# Reading a minibinder interface, change by change

The surface this binder covers is an exposed strand of the target and its flanking loops, a mixture of backbone hydrogen-bonding groups, hydrophobic side chains and scattered charges. The target is an AMP-activated protein kinase glycogen-binding domain-containing protein from unclassified Spirochaetota, possibly just one domain of it.

Target sequence: MKIPMVWLILFLFLISCGDKPVKDNPVPLGNGIVEFTMVSVSCGNIEFVYNPAWAETPPDSVAFAGDINKWALSAEGYIFAHPDDGSYRLTLKLVPGTYKYYYVLNGIPVKDMAQIAGKIMPPPTRYITNGDTVYAVLEVGE

Starting binder, 80 residues: PLPFKPTMSEHGKTMTFTYDDYKKFSYFLTGRLGRAIKRAVRQIINNDDDVEDTINSDGRRVLAKRIKAAGVEFLIKITL

The predicted pose of the binder on its target:
């Protein structure tokens, strides 16, 4: 009496299908360190955010100034909206390229964008010093 | 306000927090991108099936998840 090879193969497949490794859930965090790394920005609609600090008087205005608008301090289409959640938001449609910028708070350019790194989104690709000014740089890809 | 200044990498792309500071920072994570980041951190804490669970060169456990939202791709890591 011969057992069909198909049945033997099916039987071996079923018995070798083991359980997944046991994972801890939830993870014991202890003194865990959280990191966010901005890997890339794709072309299209990119939302720029300013979140005021807790004790900060919210600025009356926030604007985007960079090479895209010839560094104008209040160009039309570069003024952040201020929705009810207390953030400041601006969506720009960006083609692939390199964008140098700073935010403008109450008509005054932020002198060092790295000093407000925790208040802005997305995190820039890098910061560049030019004289007394540190501006942000965003690399936008395909 | 953020009661702390995140540690920045030399390229400015990475923000680093203790988990306690992350909880304070998460108050400011709103909108599509902010909510996606918070969801990813929750999924890492729950050690969901798509979370990478490895050991780094220092012998510390690293849980990681890659997300893309609002045109931005993030790598979210928790090192234990």
């Amino acid at each position: 009496m011969k057992i069909p090879m198909v049945w033997l193969i099916l039987f071996l497949f079923l018995i070798s299908c083991g359980d997944k490794p046991v994972k801890d859930n939830p993870v014991p965090l202890g003194n865990g360190i959280v990191e966010f790394t901005m890997v890339s920005v794709s072309c299209g609609n990119i939302e720029f955010v300013y979140n005021p600090a807790w004790a900060e008087t919210p600025p009356d205005s926030v604007a985007f100034a960079g090479d895209i608008n010839k560094w104008a301090l209040s160009a039309e289409g570069y003024i952040f909206a201020h929705p009810d959640d207390g953030s400041y938001r601006l969506t720009l449609k960006l083609v692939p390229g390199t964008y140098k910028y700073y935010y403008v708070l109450n008509g005054i350019p932020v002198k060092d964008m790295a000093q407000i790194a925790g208040k802005i989104m997305p995190p820039p690709t890098r910061y560049i010093t030019n004289g007394d000014t540190v501006y942000a740089v965003l690399e936008v890809g395909e | 306000p953020l009661p702390f200044k995140p540690t920045m990498s030399e390229h400015g792309k990475t923000m680093t927090f203790t988990y306690d500071d992350y909880k304070k920072f998460s108050y400011f994570l709103t909108g599509r991108l902010g909510r996606a980041i918070k969801r990813a951190v929750r999924q890492i804490i729950n050690n969901d099936d798509d979370v990478e669970d490895t050991i780094n060169s220092d012998g510390r456990r690293v849980l990681a998840k890659r997300i893309k939202a609002a045109g931005v791709e993030f790598l979210i890591k928790i090192t234990l």

Every structure and every effect on binding here comes from computation, not experiment. Each trial changes the binder and is compared with the parent sequence, meaning the best design so far.

## Trial 1: Lys13Met/Met15Lys

Binder Lys13 pairs backbones with target Met38 and rests on Thr125; binder Met15 pairs with target Phe36 and contacts Gly118 and Pro123. Does swapping them compromise binding?

Prediction: Yes, severely.

No reliable complex emerges. Perhaps a charge is unwelcome in the nonpolar setting of position 15, though either change could be responsible.

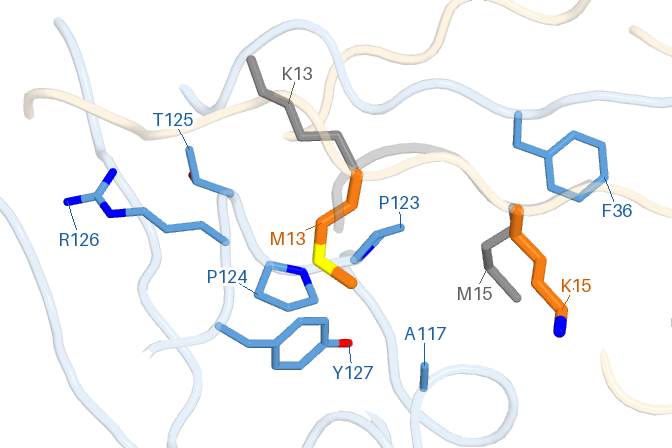
Lys13Met/Met15Lys overlaid on the parent's pose near target Phe36, Pro123 and Thr125, with old side chains gray, new ones orange and target residues blue. Dashes in these pictures mark polar contacts in a single prediction; the discussion ignores those that don't recur across predictions.

## Trial 2: Thr16Asn/Ile37Val

Binder Thr16 lies against target Glu35, and helical Ile37 against target Phe36. True or false: Thr16Asn/Ile37Val costs binding.

Prediction: True, much binding is lost.

Both contacts survive, but the binder's early loop releases target Ala117, Gly118 and Arg126. Asparagine suits strands less well and valine fills less space, so either might shift the fold.

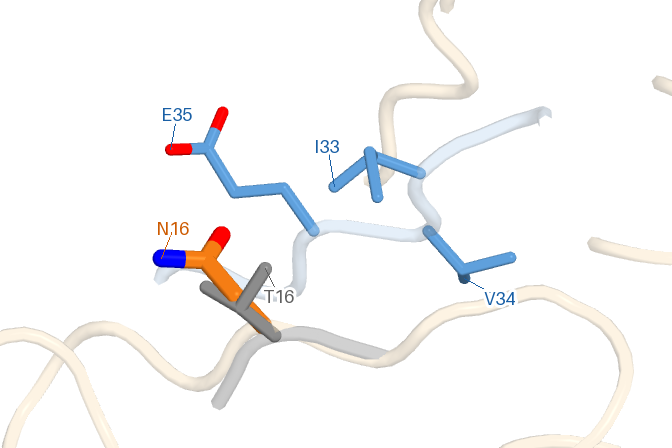
Thr16Asn beside target Ile33, Val34 and Glu35.

## Trial 3: Phe17Leu/Phe74Ala

Both binder strand residues touch target Phe36. Phe17 also pairs backbones with target Val34, while Phe74 reaches Thr37, Met38, Met121 and Pro123. Does Phe17Leu/Phe74Ala weaken the interaction?

Prediction: Yes, it weakens it greatly.

The binder's placement becomes uncertain. Removing these rings probably hollows out the hydrophobic centre of the interface.

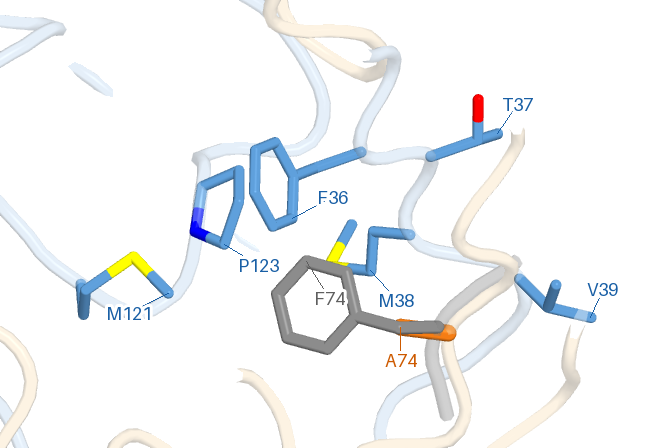
Phe74Ala among target Phe36, Met38, Met121 and Pro123.

## Trial 4: Val72Asn/Phe74Val

Binder Val72 contacts target Val41 and Pro122, next to the patch that Phe74 covers. Does Val72Asn/Phe74Val favour or disfavour binding?

Prediction: It strongly disfavours binding.

Again no dependable arrangement appears. Asparagine brings polarity to a greasy spot, and valine probably lacks the ring's reach.

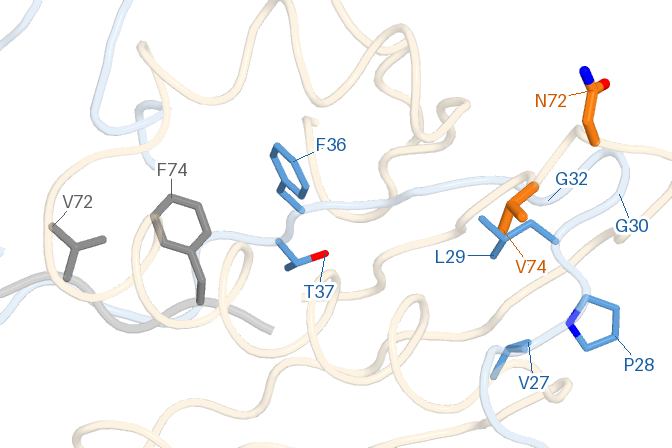
Val72Asn/Phe74Val overlaid on the parent's pose, with target Val27, Leu29, Phe36 and Thr37.

## Trial 5: Phe25Met/Phe28Asp

In the binder's first helix, Phe25 touches target Phe36, while Phe28 leans on target Asn51 and hydrogen-bonds to it through the backbone. What is the binding outcome of Phe25Met/Phe28Asp?

Prediction: A reduction.

Neither replacement keeps a steady contact, and binder Leu29 leaves target Phe36. The rings may help seat this helix.

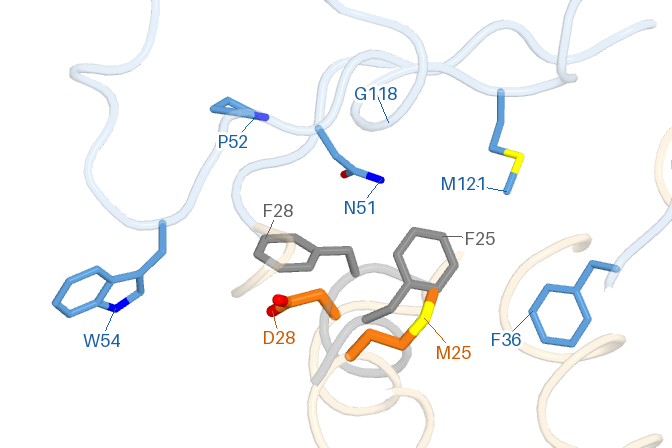
Phe25Met/Phe28Asp near target Phe36, Asn51 and Met121.

## Trial 6: Leu2Ile/Thr18Ala

Binder Leu2, in the opening loop, touches target Gly118; strand residue Thr18 only grazes target Gly32 and Ile33. Does Leu2Ile/Thr18Ala compromise binding relative to the parent sequence?

Prediction: No, it is an improvement.

Ile2 has no lasting contact, Ala18 stays peripheral, and binder His11 loses its backbone bond to target Arg126. The contacts do not explain the gain. Both changes enter the parent sequence.

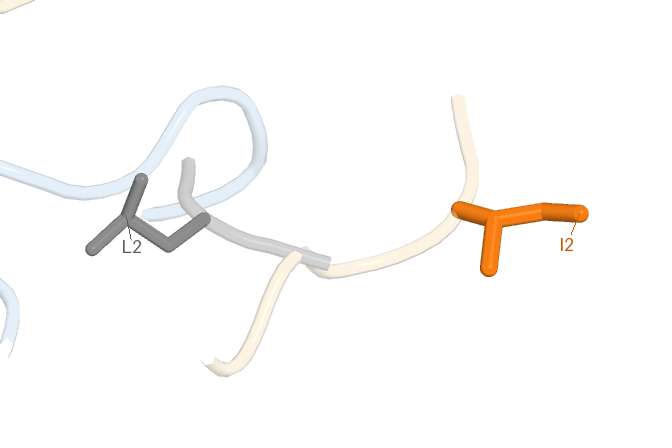
Leu2Ile, with the old binder overlaid on the new pose and no target residue near enough to draw.

## Trial 7: Lys68Glu/Leu75Arg

On neighbouring binder strands, Lys68 hydrogen-bonds to target Ser42 and Leu75 pairs backbones with target Thr37. True or false: Lys68Glu/Leu75Arg gives up some binding.

Prediction: True, binding is lost.

Arg75 keeps the pairing, but Glu68 lets go of Ser42. Losing lysine's hydrogen-bond donor may matter, and new contacts elsewhere apparently do not compensate.

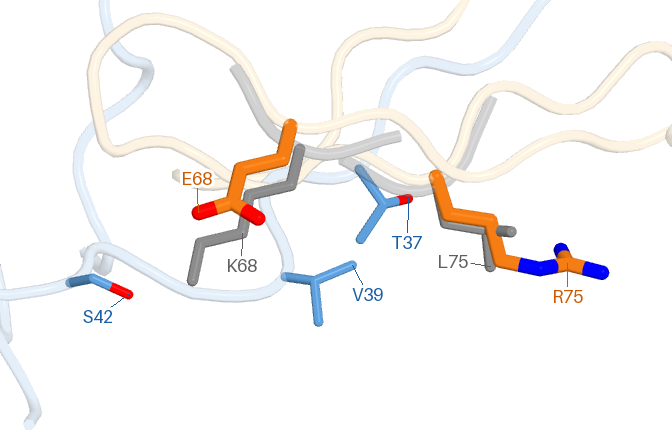
Lys68Glu/Leu75Arg near target Thr37, Val39 and Ser42.

## Trial 8: Asn46Phe/Gly71Ala

Binder Asn46, ending the second helix, brushes target Asp24, Asn25 and Pro26; loop residue Gly71 makes a backbone bond with target Ser42. Does Asn46Phe/Gly71Ala weaken the interaction?

Prediction: Yes, sharply.

The complex cannot be modelled with confidence. The loop may need a backbone shape that glycine adopts easily, or the new ring may crowd the target.

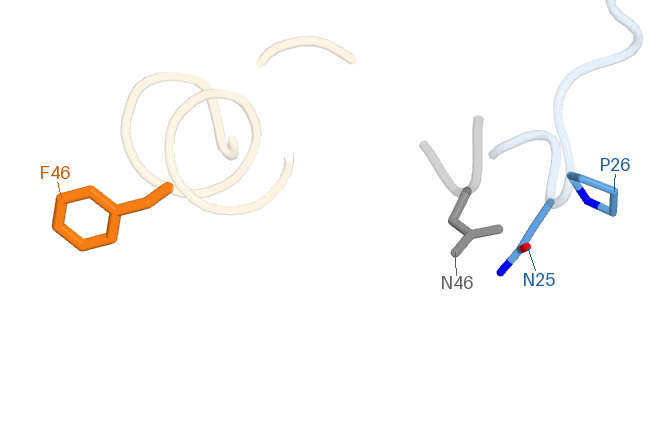
Asn46Phe overlaid on the parent's pose beside target Asn25 and Pro26.

## Trial 9: Met8Phe/Glu73Lys

Binder loop residue Met8 touches target Ala117. Binder Glu73 pairs backbones with target Val39 and Ser40, and its side chain rests on the former and hydrogen-bonds to the latter. Is Met8Phe/Glu73Lys favourable or unfavourable?

Prediction: It is highly unfavourable for binding.

Lys73 retains only the backbone bonds. Phe8 adds target Gly118, while binder Pro6 and Met15 lose it. The ring may displace its neighbours, and lysine cannot accept hydrogen bonds as glutamate does.

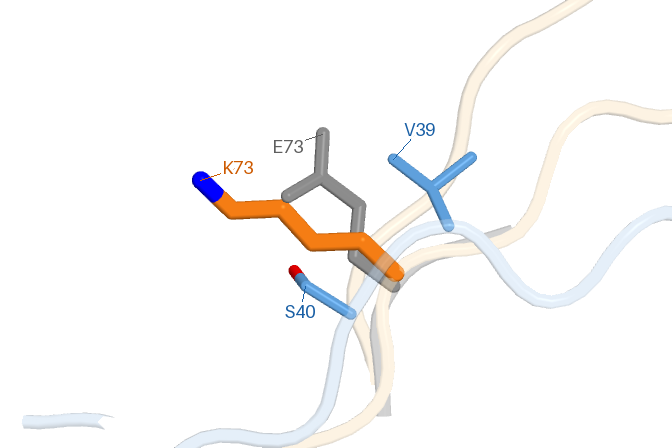
Glu73Lys beside target Val39 and Ser40.

## Trial 10: Lys13Arg/Phe28Leu

Binder Lys13 now rests on target Met38 and Thr125, and Phe28 on target Asn51 and Ala53. What does Lys13Arg/Phe28Leu do to binding?

Prediction: It reduces it.

Arg13 gains a hydrogen bond to the target's Val39 backbone. Leu28 loses Ala53, however, and binder Tyr22 and Leu29 leave target Val34 and Phe36, respectively. As in trial 5, removing the ring at 28 may unsettle the helix.

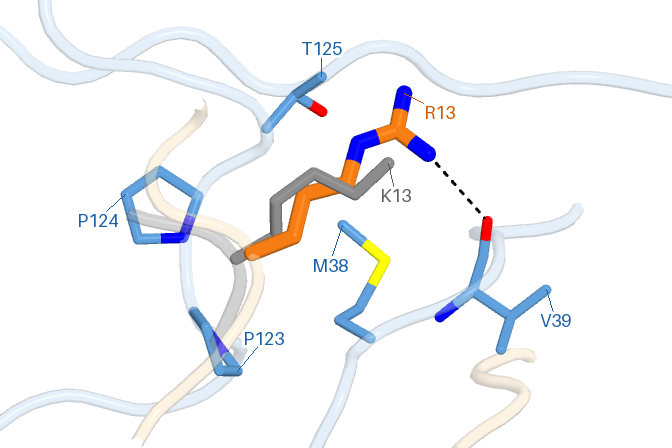
Lys13Arg near target Met38, Val39 and Thr125.

## Trial 11: Met15Ile/Ile45Val

Binder Met15 contacts target Gly118 and Pro123; helical Ile45 touches target Leu29 and makes a backbone bond with Val27. Does Met15Ile/Ile45Val compromise binding?

Prediction: Yes, it compromises it.

Val45 keeps its contacts, but Ile15 misses Gly118, and binder Pro6 and Met8 withdraw from that region too. Methionine's long, flexible, uncharged chain probably fits better here.

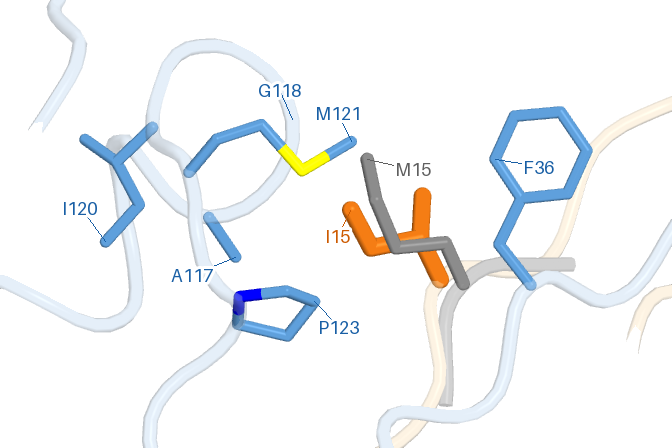
Met15Ile among target Phe36, Gly118, Met121 and Pro123.

## Trial 12: Tyr22Val/Phe25Ile

From the binder's first helix, Tyr22 covers target Val34 and Phe36, and Phe25 covers target Phe36 and Met121. True or false: Tyr22Val/Phe25Ile costs binding.

Prediction: True, and the loss is large.

Neither replacement holds onto the target. These short, branched side chains probably cannot span the gap that the rings fill.

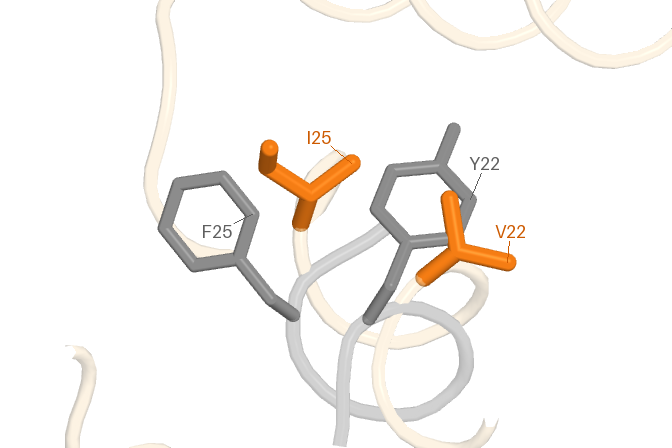
Tyr22Val/Phe25Ile, with the old binder overlaid on the new pose and no target residue within drawing range.

## Trial 13: Val72Leu/Phe74Ile

Binder Val72 meets target Val41 and Pro122, while Phe74 spans target Phe36, Thr37, Met38 and Pro123. Does Val72Leu/Phe74Ile, which keeps both hydrophobic, weaken the interaction?

Prediction: Yes, greatly.

Leu72 preserves its contacts, but Ile74 reaches only Phe36. Together with the alanine and valine variants, this suggests that position 74 needs a broad ring as well as hydrophobicity.

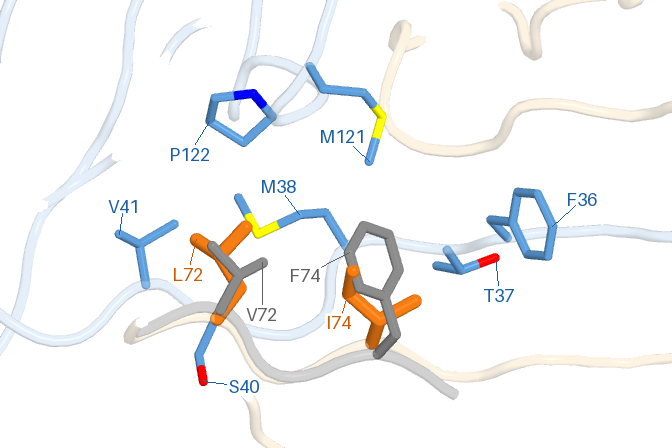
Val72Leu/Phe74Ile near target Phe36, Met38, Val41 and Pro122.

## Trial 14: His11Asp/Lys77Arg

Binder His11 skims the target from Pro124 to Tyr127, and Lys77 pairs backbones with target Glu35. Does His11Asp/Lys77Arg favour or disfavour binding?

Prediction: It strongly disfavours binding.

Arg77 adds side-chain contact with Glu35, while Asp11 only grazes Thr125. Binder Met15 loses target Gly118 and Pro123, and binder Leu29 loses Phe36. A disturbance spreading from the loop is plausible but unproven.

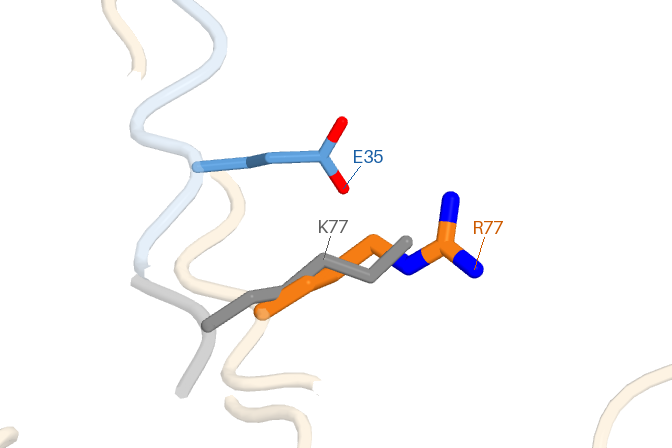
Lys77Arg beside target Glu35.

## Trial 15: Lys13Arg/Ile37Leu

Binder Lys13 lies against target Met38 and Thr125, and Ile37 against target Phe36. What is the binding outcome of Lys13Arg/Ile37Leu?

Prediction: An improvement.

Arg13 again hydrogen-bonds to the target's Val39 backbone, and Leu37 keeps Phe36. Arginine's long reach and leucine's preference for helices may both help. Arg13 also appeared in trial 10, so the accompanying change evidently matters. Both changes join the parent sequence.

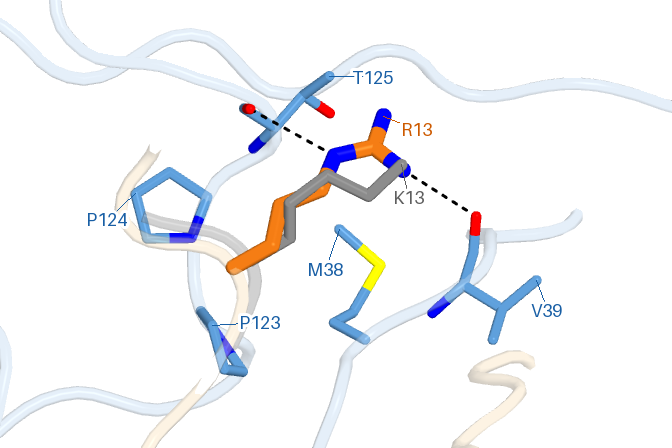
Lys13Arg alongside target Met38, Val39 and Thr125.

## Trial 16: Arg13His/Thr79Ser

Binder Arg13 bonds to the target backbone at Met38 and Val39 and touches Thr125; Thr79 pairs backbones with target Ile33. Does Arg13His/Thr79Ser compromise binding?

Prediction: Yes, severely.

Backbone pairing persists at both positions, but His13 settles on Met38, losing Val39 and Thr125. Histidine is probably too short, and serine may support the strand less well than threonine.

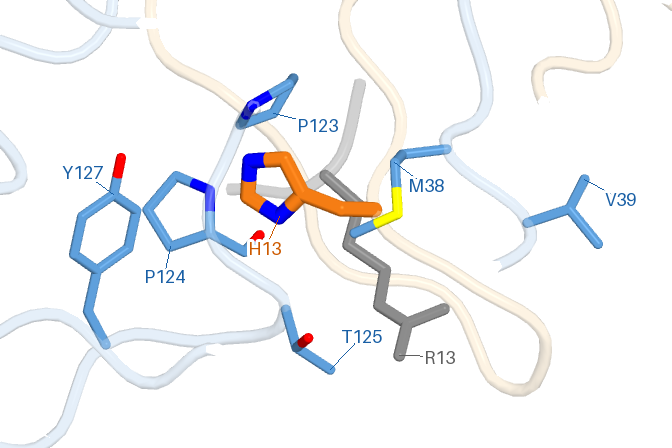
Arg13His near target Met38, Val39 and Thr125.

## Trial 17: Tyr22Asn/Leu37Phe

Binder Tyr22 and Leu37 both contact target Phe36, and Tyr22 also touches Val34. True or false: Tyr22Asn/Leu37Phe sacrifices binding.

Prediction: True, much of it is lost.

Phe37 keeps Phe36, but Asn22 disengages and binder Arg13 loses its bond to target Val39. An added ring at 37 apparently cannot replace the one at 22, and may itself crowd the core.

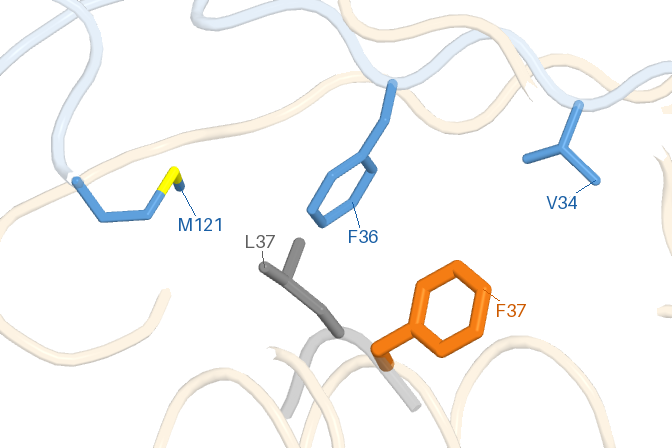
Leu37Phe near target Val34, Phe36 and Met121.

## Trial 18: Arg13His/Leu75Ile

Binder Arg13 reaches target Val39 and Thr125, and Leu75 pairs backbones with target Thr37. Does Arg13His/Leu75Ile weaken the interaction?

Prediction: Yes, it weakens it.

Ile75 adds contact with Val39, but His13 again loses arginine's hydrogen bond and its hold on Thr125. The repetition points toward histidine, although it never appears alone.

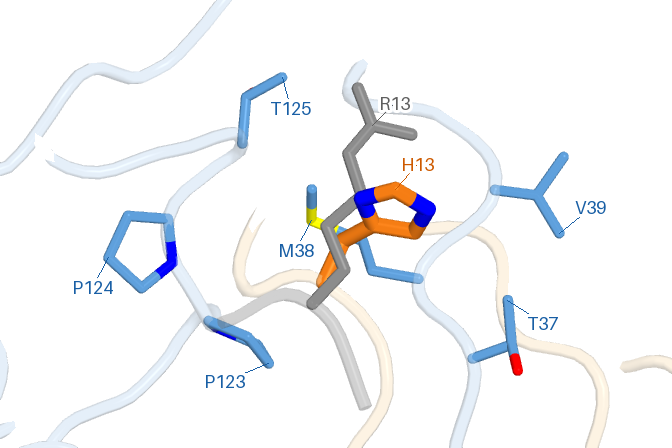
Arg13His near target Thr37, Met38, Val39 and Thr125.

## Trial 19: Tyr19Gln/Asn47His

Binder Tyr19, starting the first helix, rests on target Gly32 and Val34; loop residue Asn47 hydrogen-bonds to target Asp24. Does Tyr19Gln/Asn47His favour or disfavour binding?

Prediction: It strongly disfavours binding.

Gln19 gains a hydrogen bond to the target's Leu29 backbone but leaves Val34. His47 trades Asp24 for contact with target Val27, and binder Arg61 loses its salt bridge to Asp24. The new contacts probably cannot repay the lost aromatic cover and polar anchoring.

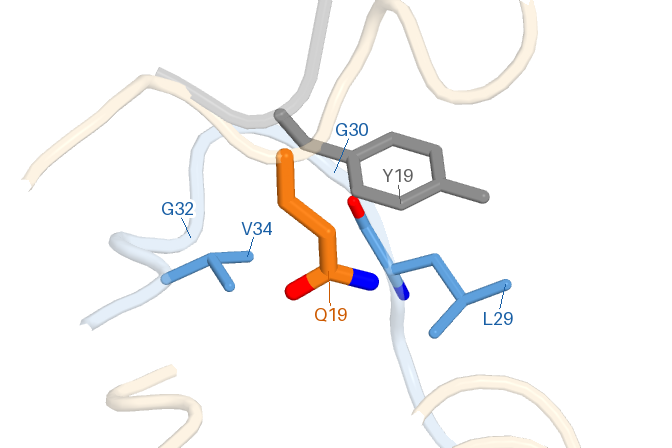
Tyr19Gln near target Leu29, Gly32 and Val34.

## The best design

The design from trial 15 is the best overall, carrying Leu2Ile/Lys13Arg/Thr18Ala/Ile37Leu. Its interface is modelled confidently, and it is predicted to bind better than the start.

Final sequence: PIPFKPTMSEHGRTMTFAYDDYKKFSYFLTGRLGRALKRAVRQIINNDDDVEDTINSDGRRVLAKRIKAAGVEFLIKITL

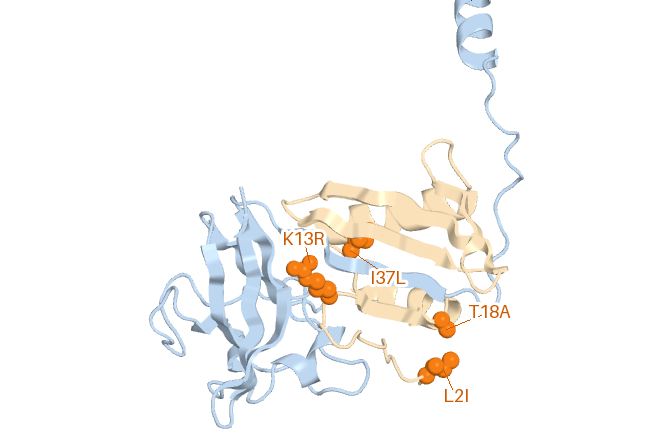
The final complex, with the target pale blue, the binder pale orange and side chains differing from the start as orange spheres.

## What this target wants

Because changes always come in pairs, preferences at single positions remain inferences. The predictions favour a binder that grips the target's Gly32 to Ser42 stretch through backbone bonds, from binder positions 13 to 19 on one side and 71 to 79 on the other.

Around target Val34, Phe36, Met121 and Pro123, they favour aromatic rings at binder positions 17, 19, 22, 25 and especially 74, supported by flexible Met15 and mid-sized Leu37. Nearby, binder Phe28 rests on target Asn51, and nonpolar Val72 on Val41 and Pro122.

At the rim, they favour polar groups with the reach to find a partner: binder Arg13 for the target's Val39 backbone, Glu73 for Ser40, Lys68 for Ser42, and Asn47 and Arg61 for Asp24. Binder Gly71 is best kept.

The predictions argue against shrinking the central rings, putting charged or polar groups into the hydrophobic patch, and reversing charges at the rim. Preserved backbone pairing or one new contact does not ensure better predicted binding when neighbouring side chains lose their fit.